Researcher: The target is ferredoxin from Pseudoramibacter alactolyticus.

Target sequence: MPITNGPLPMFRERKRKDNQSHDSKRRKKQMAKAKADTDLCKGCRLCVGVCPVKAIEPLTEVNKKGYEIIRIDEEACIGCGQCYVMCPDYVFTVE

Starting minibinder: PPSRRERLRILLEKFGELMKRELEYNGEDGAEYMREELKGVRDKSIEEKMEVITELIVDMARSNGDMEAVREARRLYREFIRILRQ

Co-folded model of the target and the binder:
Amino acid sequence: MPITNGPLPMFRERKRKDNQSHDSKRRKKQMAKAKADTDLCKGCRLCVGVCPVKAIEPLTEVNKKGYEIIRIDEEACIGCGQCYVMCPDYVFTVE
Amino acid sequence: PPSRRERLRILLEKFGELMKRELEYNGEDGAEYMREELKGVRDKSIEEKMEVITELIVDMARSNGDMEAVREARRLYREFIRILRQ
């Protein structure tokens, strides 16, 4: 099935997925989403500011330690990782 | 004093808007690229994190020919650092 290009990029950069591996990156679109453990949140709001799609909403609800928390709209999230990087309290993970 | 936090939040929102604009130019792969570039940044200071985020915006904006965004990203970075040091 030579689709005219052959497997050139295979041994170049990333040689993985140069061609269509089974489903390795088939979920390439948007499977990475930020998830929040709000029990860790201390209400600094840096994540709200950096989110390019405004998927993170500040709430007035507090966690058990009394800090106002946030909620992330996973459907809106694009998986860029800025909240993960900016949060000093490790509230977010991104798969 | 209470305006410092609000001023920083406003600046971060403007960074977010620039990032959104440049991600739209780059299509769907831009967010994945950002995520990979940011993974090694988690342990850095806030100042270094903002430098990396600014450089990512600038790199995308230059690739997209969006020189207005290049200038704006650099201006926002300087203002963020100035306020952070107050």
């Amino acid at each position: 099935m030579p689709i005219t290009n052959g497997p050139l990029p295979m041994f170049r950069e990333r040689k993985r997925k140069d061609n269509q591996s089974h489903d390795s990156k088939r979920r390439k679109k948007q499977m990475a989403k930020a998830k929040a453990d709000t029990d860790l949140c201390k209400g600094c709001r840096l994540c709200v500011g950096v989110c390019p799609v405004k998927a993170i909403e500040p709430l007035t609800e507090v966690n058990k330690k009394g800090y106002e928390i946030i909620r992330i709209d996973e459907e809106a999230c694009i998986g860029c990782g800025q909240c993960y990087v900016m949060c000093p309290d490790y509230v977010f993970t991104v798969e | 004093p209470p305006s410092r936090r609000e001023r920083l939040r406003i600046l971060l929102e403007k960074f977010g808007e620039l990032m959104k604009r440049e991600l739209e130019y780059n299509g769907e792969d831009g967010a994945e690229y950002m995520r990979e570039e940011l993974k090694g940044v988690r342990d850095k200071s806030i100042e270094e994190k903002m430098e990396v985020i600014t450089e990512l915006i600038v790199d995308m904006a230059r690739s997209n020919g969006d020189m207005e965004a290049v200038r704006e990203a650099r201006r926002l970075y300087r203002e963020f650092i100035r306020i952070l040091r107050q």

Modeller: All the structures and outcomes here are computed predictions, plausible but unconfirmed by measurement.

Researcher: What happens with Arg42Met and Lys49Arg together in the binder?

Modeller: The variant comes out far behind the start in the prediction. Arg42, in a loop, lies against the target's Tyr84 and Tyr90 and hydrogen bonds to its Phe92 backbone, while Lys49 in helix 3 bonds to its Val85 backbone. The variant cannot be placed reliably on the target. Methionine's inability to donate a side-chain hydrogen bond may matter, but either change could be responsible.

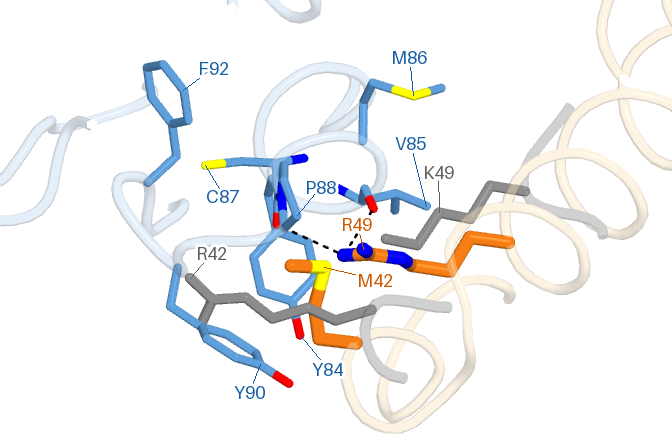
Arg42Met and Lys49Arg, with old side chains gray, new ones orange, and target residues including Tyr84, Val85, Tyr90 and Phe92 blue. Only one of the repeated predictions is pictured each time, with dashes for its possible hydrogen bonds; the description keeps to bonds found in a majority of the models.

Researcher: What about Glu32Gln in helix 2 with Met50Gln in helix 3?

Modeller: Predicted binding is about level, so the start remains our template, the design that changes are made on. Position 32 gives up a faint contact with target Lys28, and Gln50 only grazes target Met86, where methionine rested. The binder shifts, losing a backbone hydrogen bond from its Arg35 to target Cys80 but bringing its Ile53 against target Gln82, perhaps in compensation.

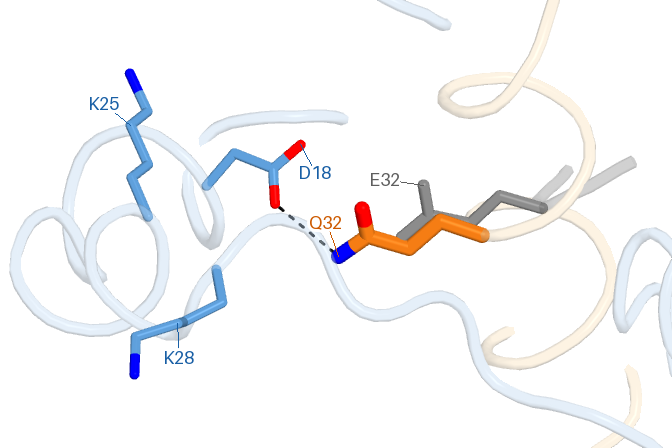
Glu32Gln with target Asp18, Lys25 and Lys28.

Researcher: And Ile46Met, in helix 3?

Modeller: That is predicted to boost binding, and it joins the template. Both side chains lie against target Met86, so the contacts alone don't explain the gain. Flexible, unbranched methionine may fit that hydrophobic neighbour more easily.

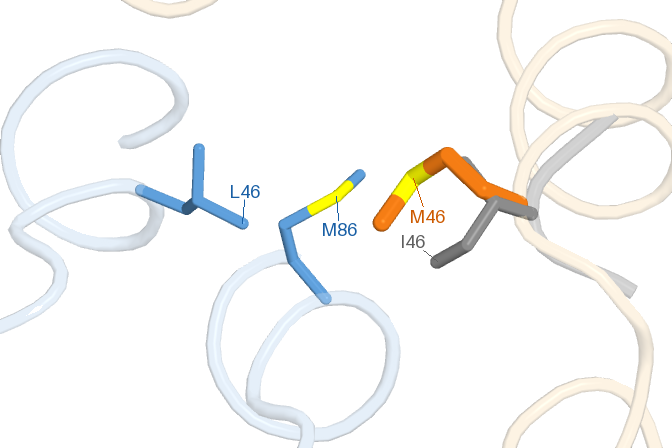
Ile46Met near target Leu46 and Met86, with the old binder overlaid on the new pose.

Researcher: How does Leu12Trp fare in helix 1?

Modeller: It falls far behind the template in the prediction. Leu12 nestles among the target's Leu46, Gly49, Val50 and Met86, whereas the tryptophan variant has no dependable bound arrangement. The patch is hydrophobic, but probably too cramped for a rigid double ring.

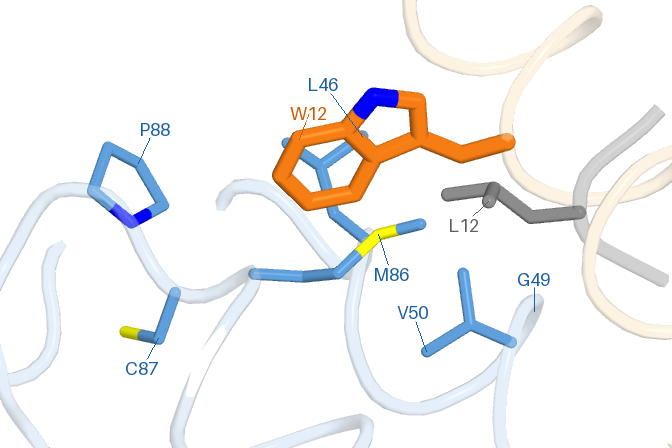
Leu12Trp with target Leu46, Gly49, Val50 and Met86.

Researcher: What does Arg74Glu do in helix 4?

Modeller: It leaves predicted binding much the same and is not kept. Arginine touches the target's Ile3 and Thr4, while glutamate finds no lasting partner. Since even a charge reversal is tolerated, that contact probably contributes little.

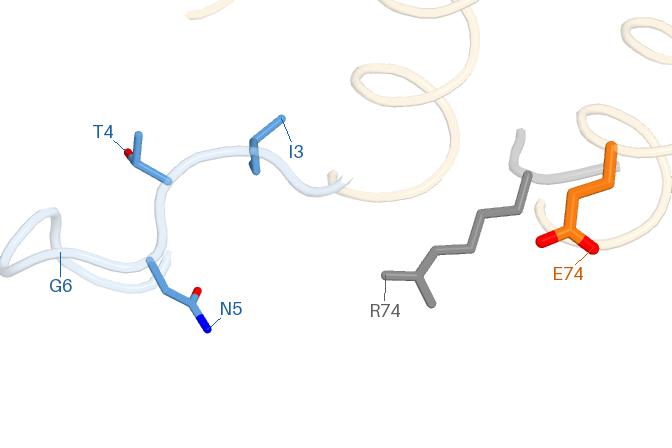
Arg74Glu with target Ile3 and Thr4.

Researcher: And Ala31Gln, in helix 2?

Modeller: This change is predicted to diminish binding. Alanine fits against target Ile78 and Cys80. Glutamine keeps only Ile78, and the backbone bond between binder Arg35 and target Cys80 disappears. A small methyl group seems to let the helix approach more closely.

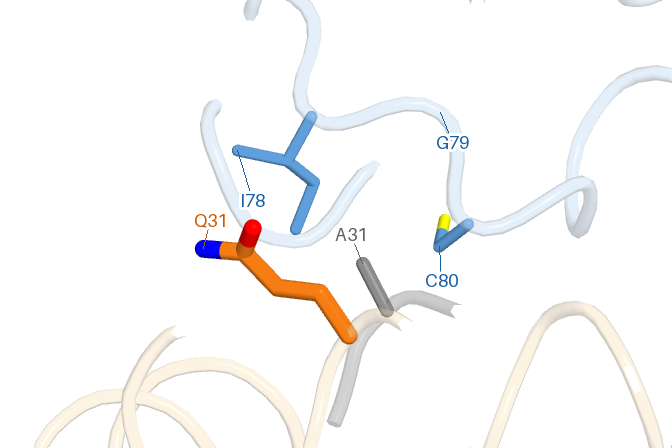
Ala31Gln with target Ile78, Gly79 and Cys80.

Researcher: What about Leu12Phe?

Modeller: The prediction puts it far behind. Phenylalanine still reaches the target's Leu46, Val50 and Met86, but loses its Gly49, and the binder moves. As with tryptophan, an aromatic ring may be too bulky to fit without displacing helix 1.

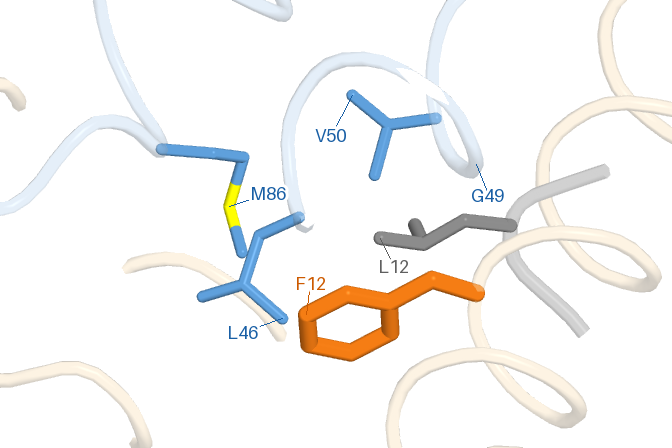
Leu12Phe with target Leu46, Gly49, Val50 and Met86.

Researcher: Suppose Ala31Asp is paired with Glu51Asp in helix 3.

Modeller: Together they are predicted to diminish binding sharply. Position 31 leaves target Ile78 and Cys80 for target Met31, while position 51 has no stable contact either way. As the binder shifts, its Leu23 loses target Pro52, its Met34 loses target Gln82, and its Arg35 loses the Cys80 backbone bond. A charge against a nonpolar surface is the likely cause, though Asp31 is not tested alone.

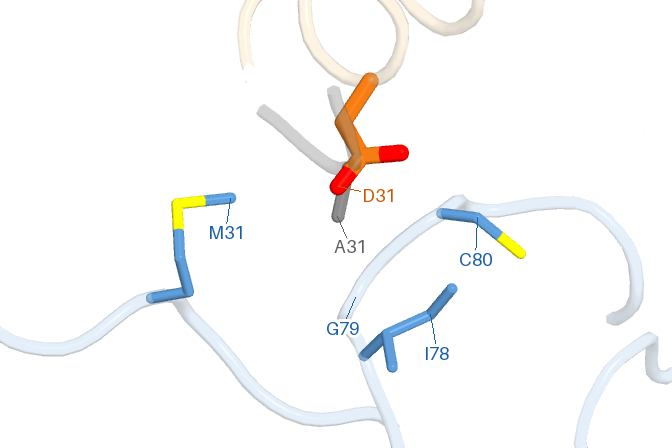
Ala31Asp with target Met31, Ile78 and Cys80.

Researcher: How about Leu38Tyr, in helix 2?

Modeller: This variant comes out ahead in the prediction and becomes the template. Tyrosine preserves leucine's contacts with the target's Gly81, Gln82 and Val85 and adds a hydrogen bond to Gln82. A ring tipped with a hydroxyl appears to suit this partly polar surface, even though binder Leu12 loses touch with target Gly49.

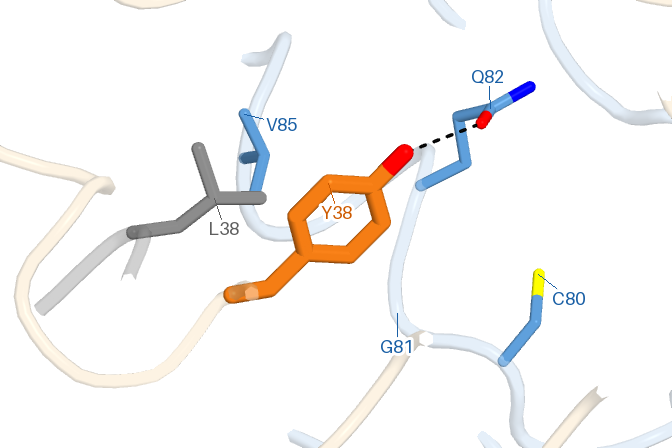
Leu38Tyr with target Gly81, Gln82 and Val85.

Researcher: What comes of Glu13Gln, in helix 1?

Modeller: The prediction is essentially a tie, so the template stands. The binder shifts, but glutamine lies against target Gly49 as glutamate does, suggesting that this contact needs no charge.

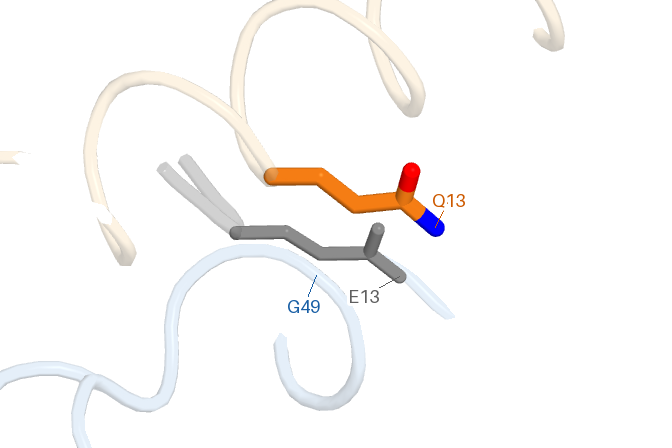
Glu13Gln with target Gly49.

Researcher: And Glu13Asp?

Modeller: Predicted binding hardly moves, and Glu13 stays. Aspartate exchanges the Gly49 contact for a salt bridge with target Lys54, and binder Glu28 meets target Met31. The gains may simply offset the loss.

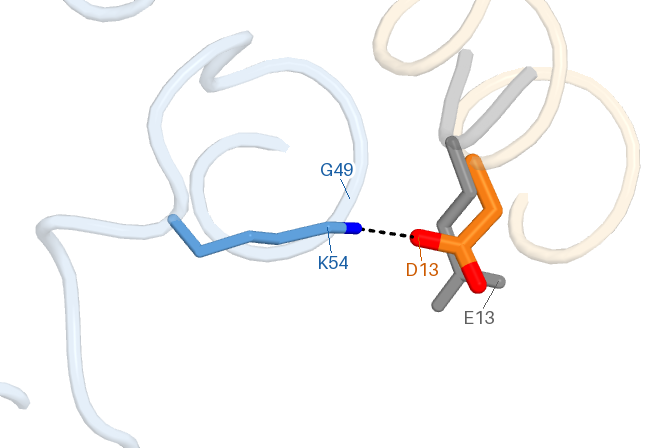
Glu13Asp with target Gly49 and Lys54.

Researcher: What does Arg42Lys do in the loop?

Modeller: It is predicted to diminish binding greatly. Lysine still touches the target's Tyr84 and Tyr90 and adds its Val85, but hydrogen bonds to the target backbone at Tyr84 and Cys87 instead of Phe92. Binder Val41 loses target Val85, although binder Leu12 regains target Gly49. Positive charge alone seems insufficient, and arginine's reach and flat guanidinium group probably matter.

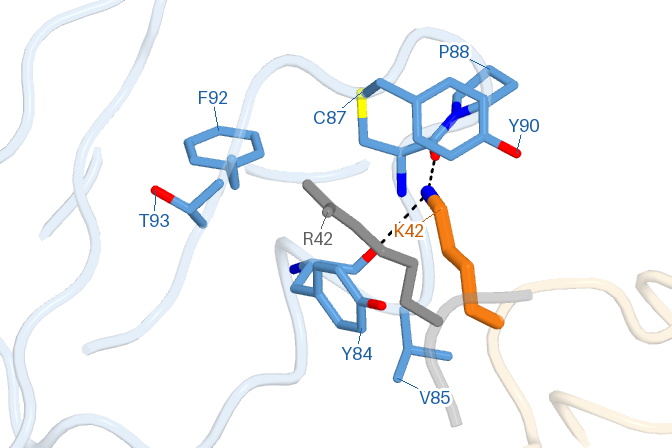
Arg42Lys with target Tyr84, Cys87, Tyr90 and Phe92.

Researcher: How do Arg5Glu and Glu17Asp fare, both in helix 1?

Modeller: They come out ahead in the prediction, and both enter the template. The binder shifts, and position 5 loses a marginal contact with target Cys44. Asp17 forms a salt bridge with target Lys54, which glutamate only brushed. That pairing may help, but the changes are not separated, and a bridge to the same lysine from position 13 brings no net gain.

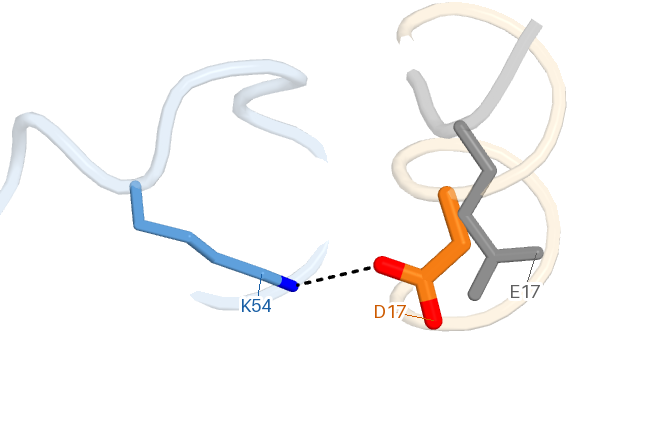
Glu17Asp with target Lys54.

Researcher: What about Glu32Tyr with Arg35Val, in helix 2?

Modeller: In the prediction, this pair lands far behind. Arg35 touches the target's Ala32 and Val94 and hydrogen bonds to its backbone at Gly79 and Cys80. Valine touches target Cys80 and Val94 but makes neither bond. Tyr32 trades a faint contact with target Lys15 for target Lys29. The binder moves, bringing its Tyr33 and Met60 onto target Phe11 and its Ile53 onto target Val85. The lost bonds plausibly outweigh these additions, though Tyr32 may share the blame.

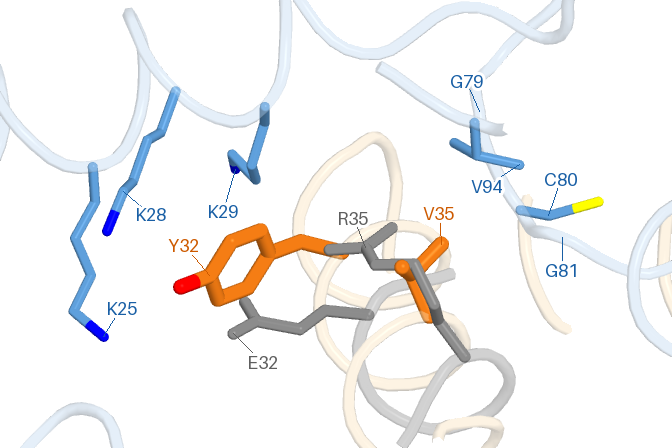
Arg35Val and Glu32Tyr with target Lys29, Gly79, Cys80 and Val94.

Researcher: And Tyr33Asp in helix 2 with Met50Tyr in helix 3?

Modeller: Binding is predicted to diminish steeply. Asp33 gains a salt bridge with target Arg14, where tyrosine had no consistent partner, and Tyr50 leans on target Met86, which methionine only skims in this template. Those added contacts don't explain the drop. The binder also shifts, possibly into a poorer fit.

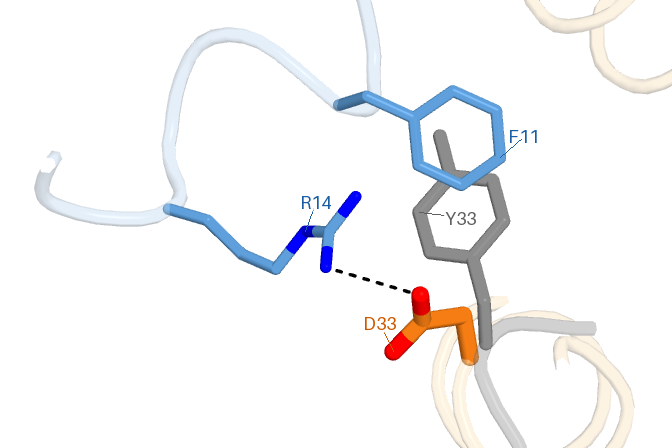
Tyr33Asp near target Phe11 and Arg14, with the old binder overlaid on the new pose.

Researcher: What happens with Leu12Ala and Lys20Gly, in helix 1?

Modeller: The pair is predicted to boost binding and is kept. Ala12 retains target Leu46 but releases target Val50 and Met86, and Gly20 scarcely reaches target Pro52, where lysine rested. Elsewhere, binder Lys49 gains a bond to the target's Cys87 backbone, and binder Met50 and Ile53 settle against target Met86 and Val85, respectively. Binder Asp43 no longer lies against target Tyr90, nor binder Met46 against target Met86. Less bulk on helix 1 may let helix 3 seat better, but neither change can be credited alone.

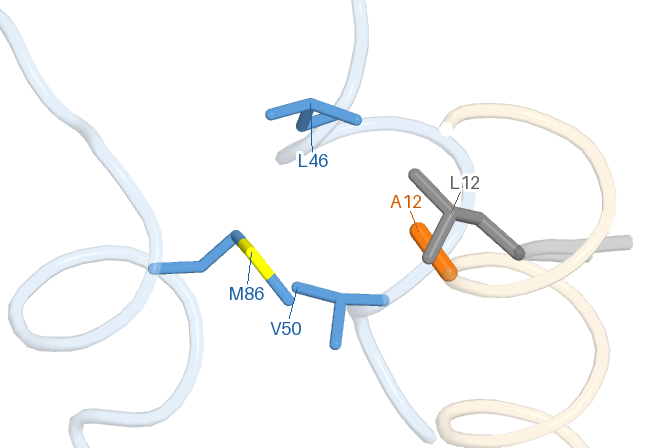
Leu12Ala with target Leu46, Val50 and Met86.

Researcher: Which design is best overall?

Modeller: The one carrying Arg5Glu, Leu12Ala, Glu17Asp, Lys20Gly, Leu38Tyr and Ile46Met. It comes out far ahead of the start in the prediction, with a confidently modelled interface.

Final sequence: PPSREERLRILAEKFGDLMGRELEYNGEDGAEYMREEYKGVRDKSMEEKMEVITELIVDMARSNGDMEAVREARRLYREFIRILRQ

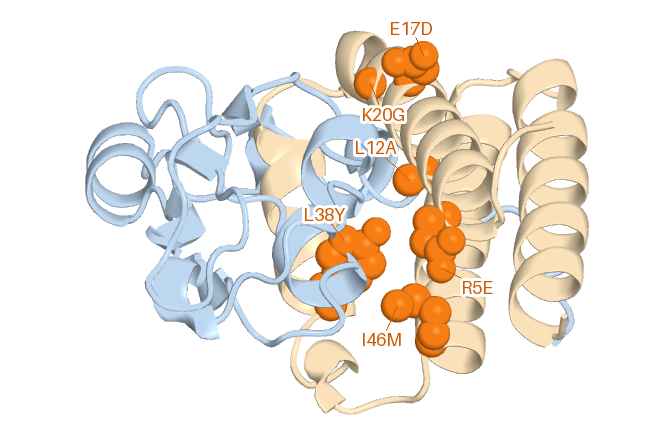
The whole final complex, with the target pale blue, the binder pale orange, and side chains that differ from the start as orange spheres.

Researcher: So what does this target want from a binder?

Modeller: The predictions favor hydrogen bonds to the target's backbone, surrounded by close nonpolar contacts. On the binder, that means arginine at 42 and probably Arg35 and Lys49, though those two are changed only in pairs. They also favor a small residue at 31, tyrosine at 38 to bond with target Gln82, and methionine over isoleucine at 46, although its contact is absent from the final design.

On helix 1, Ala12 with Gly20 is favored, as is Glu5 with Asp17, the aspartate facing target Lys54. Binder Met19 and Leu23 cover target Pro52, and binder Met34 covers target Cys80 and Gln82, but their alternatives are untested. Binder positions 13 and 74 tolerate the changes tried.

The predictions argue against aromatic rings at 12, larger polar or charged side chains at 31, and even the conservative swap to lysine at 42. They also caution against counting on a new salt bridge to improve a design by itself.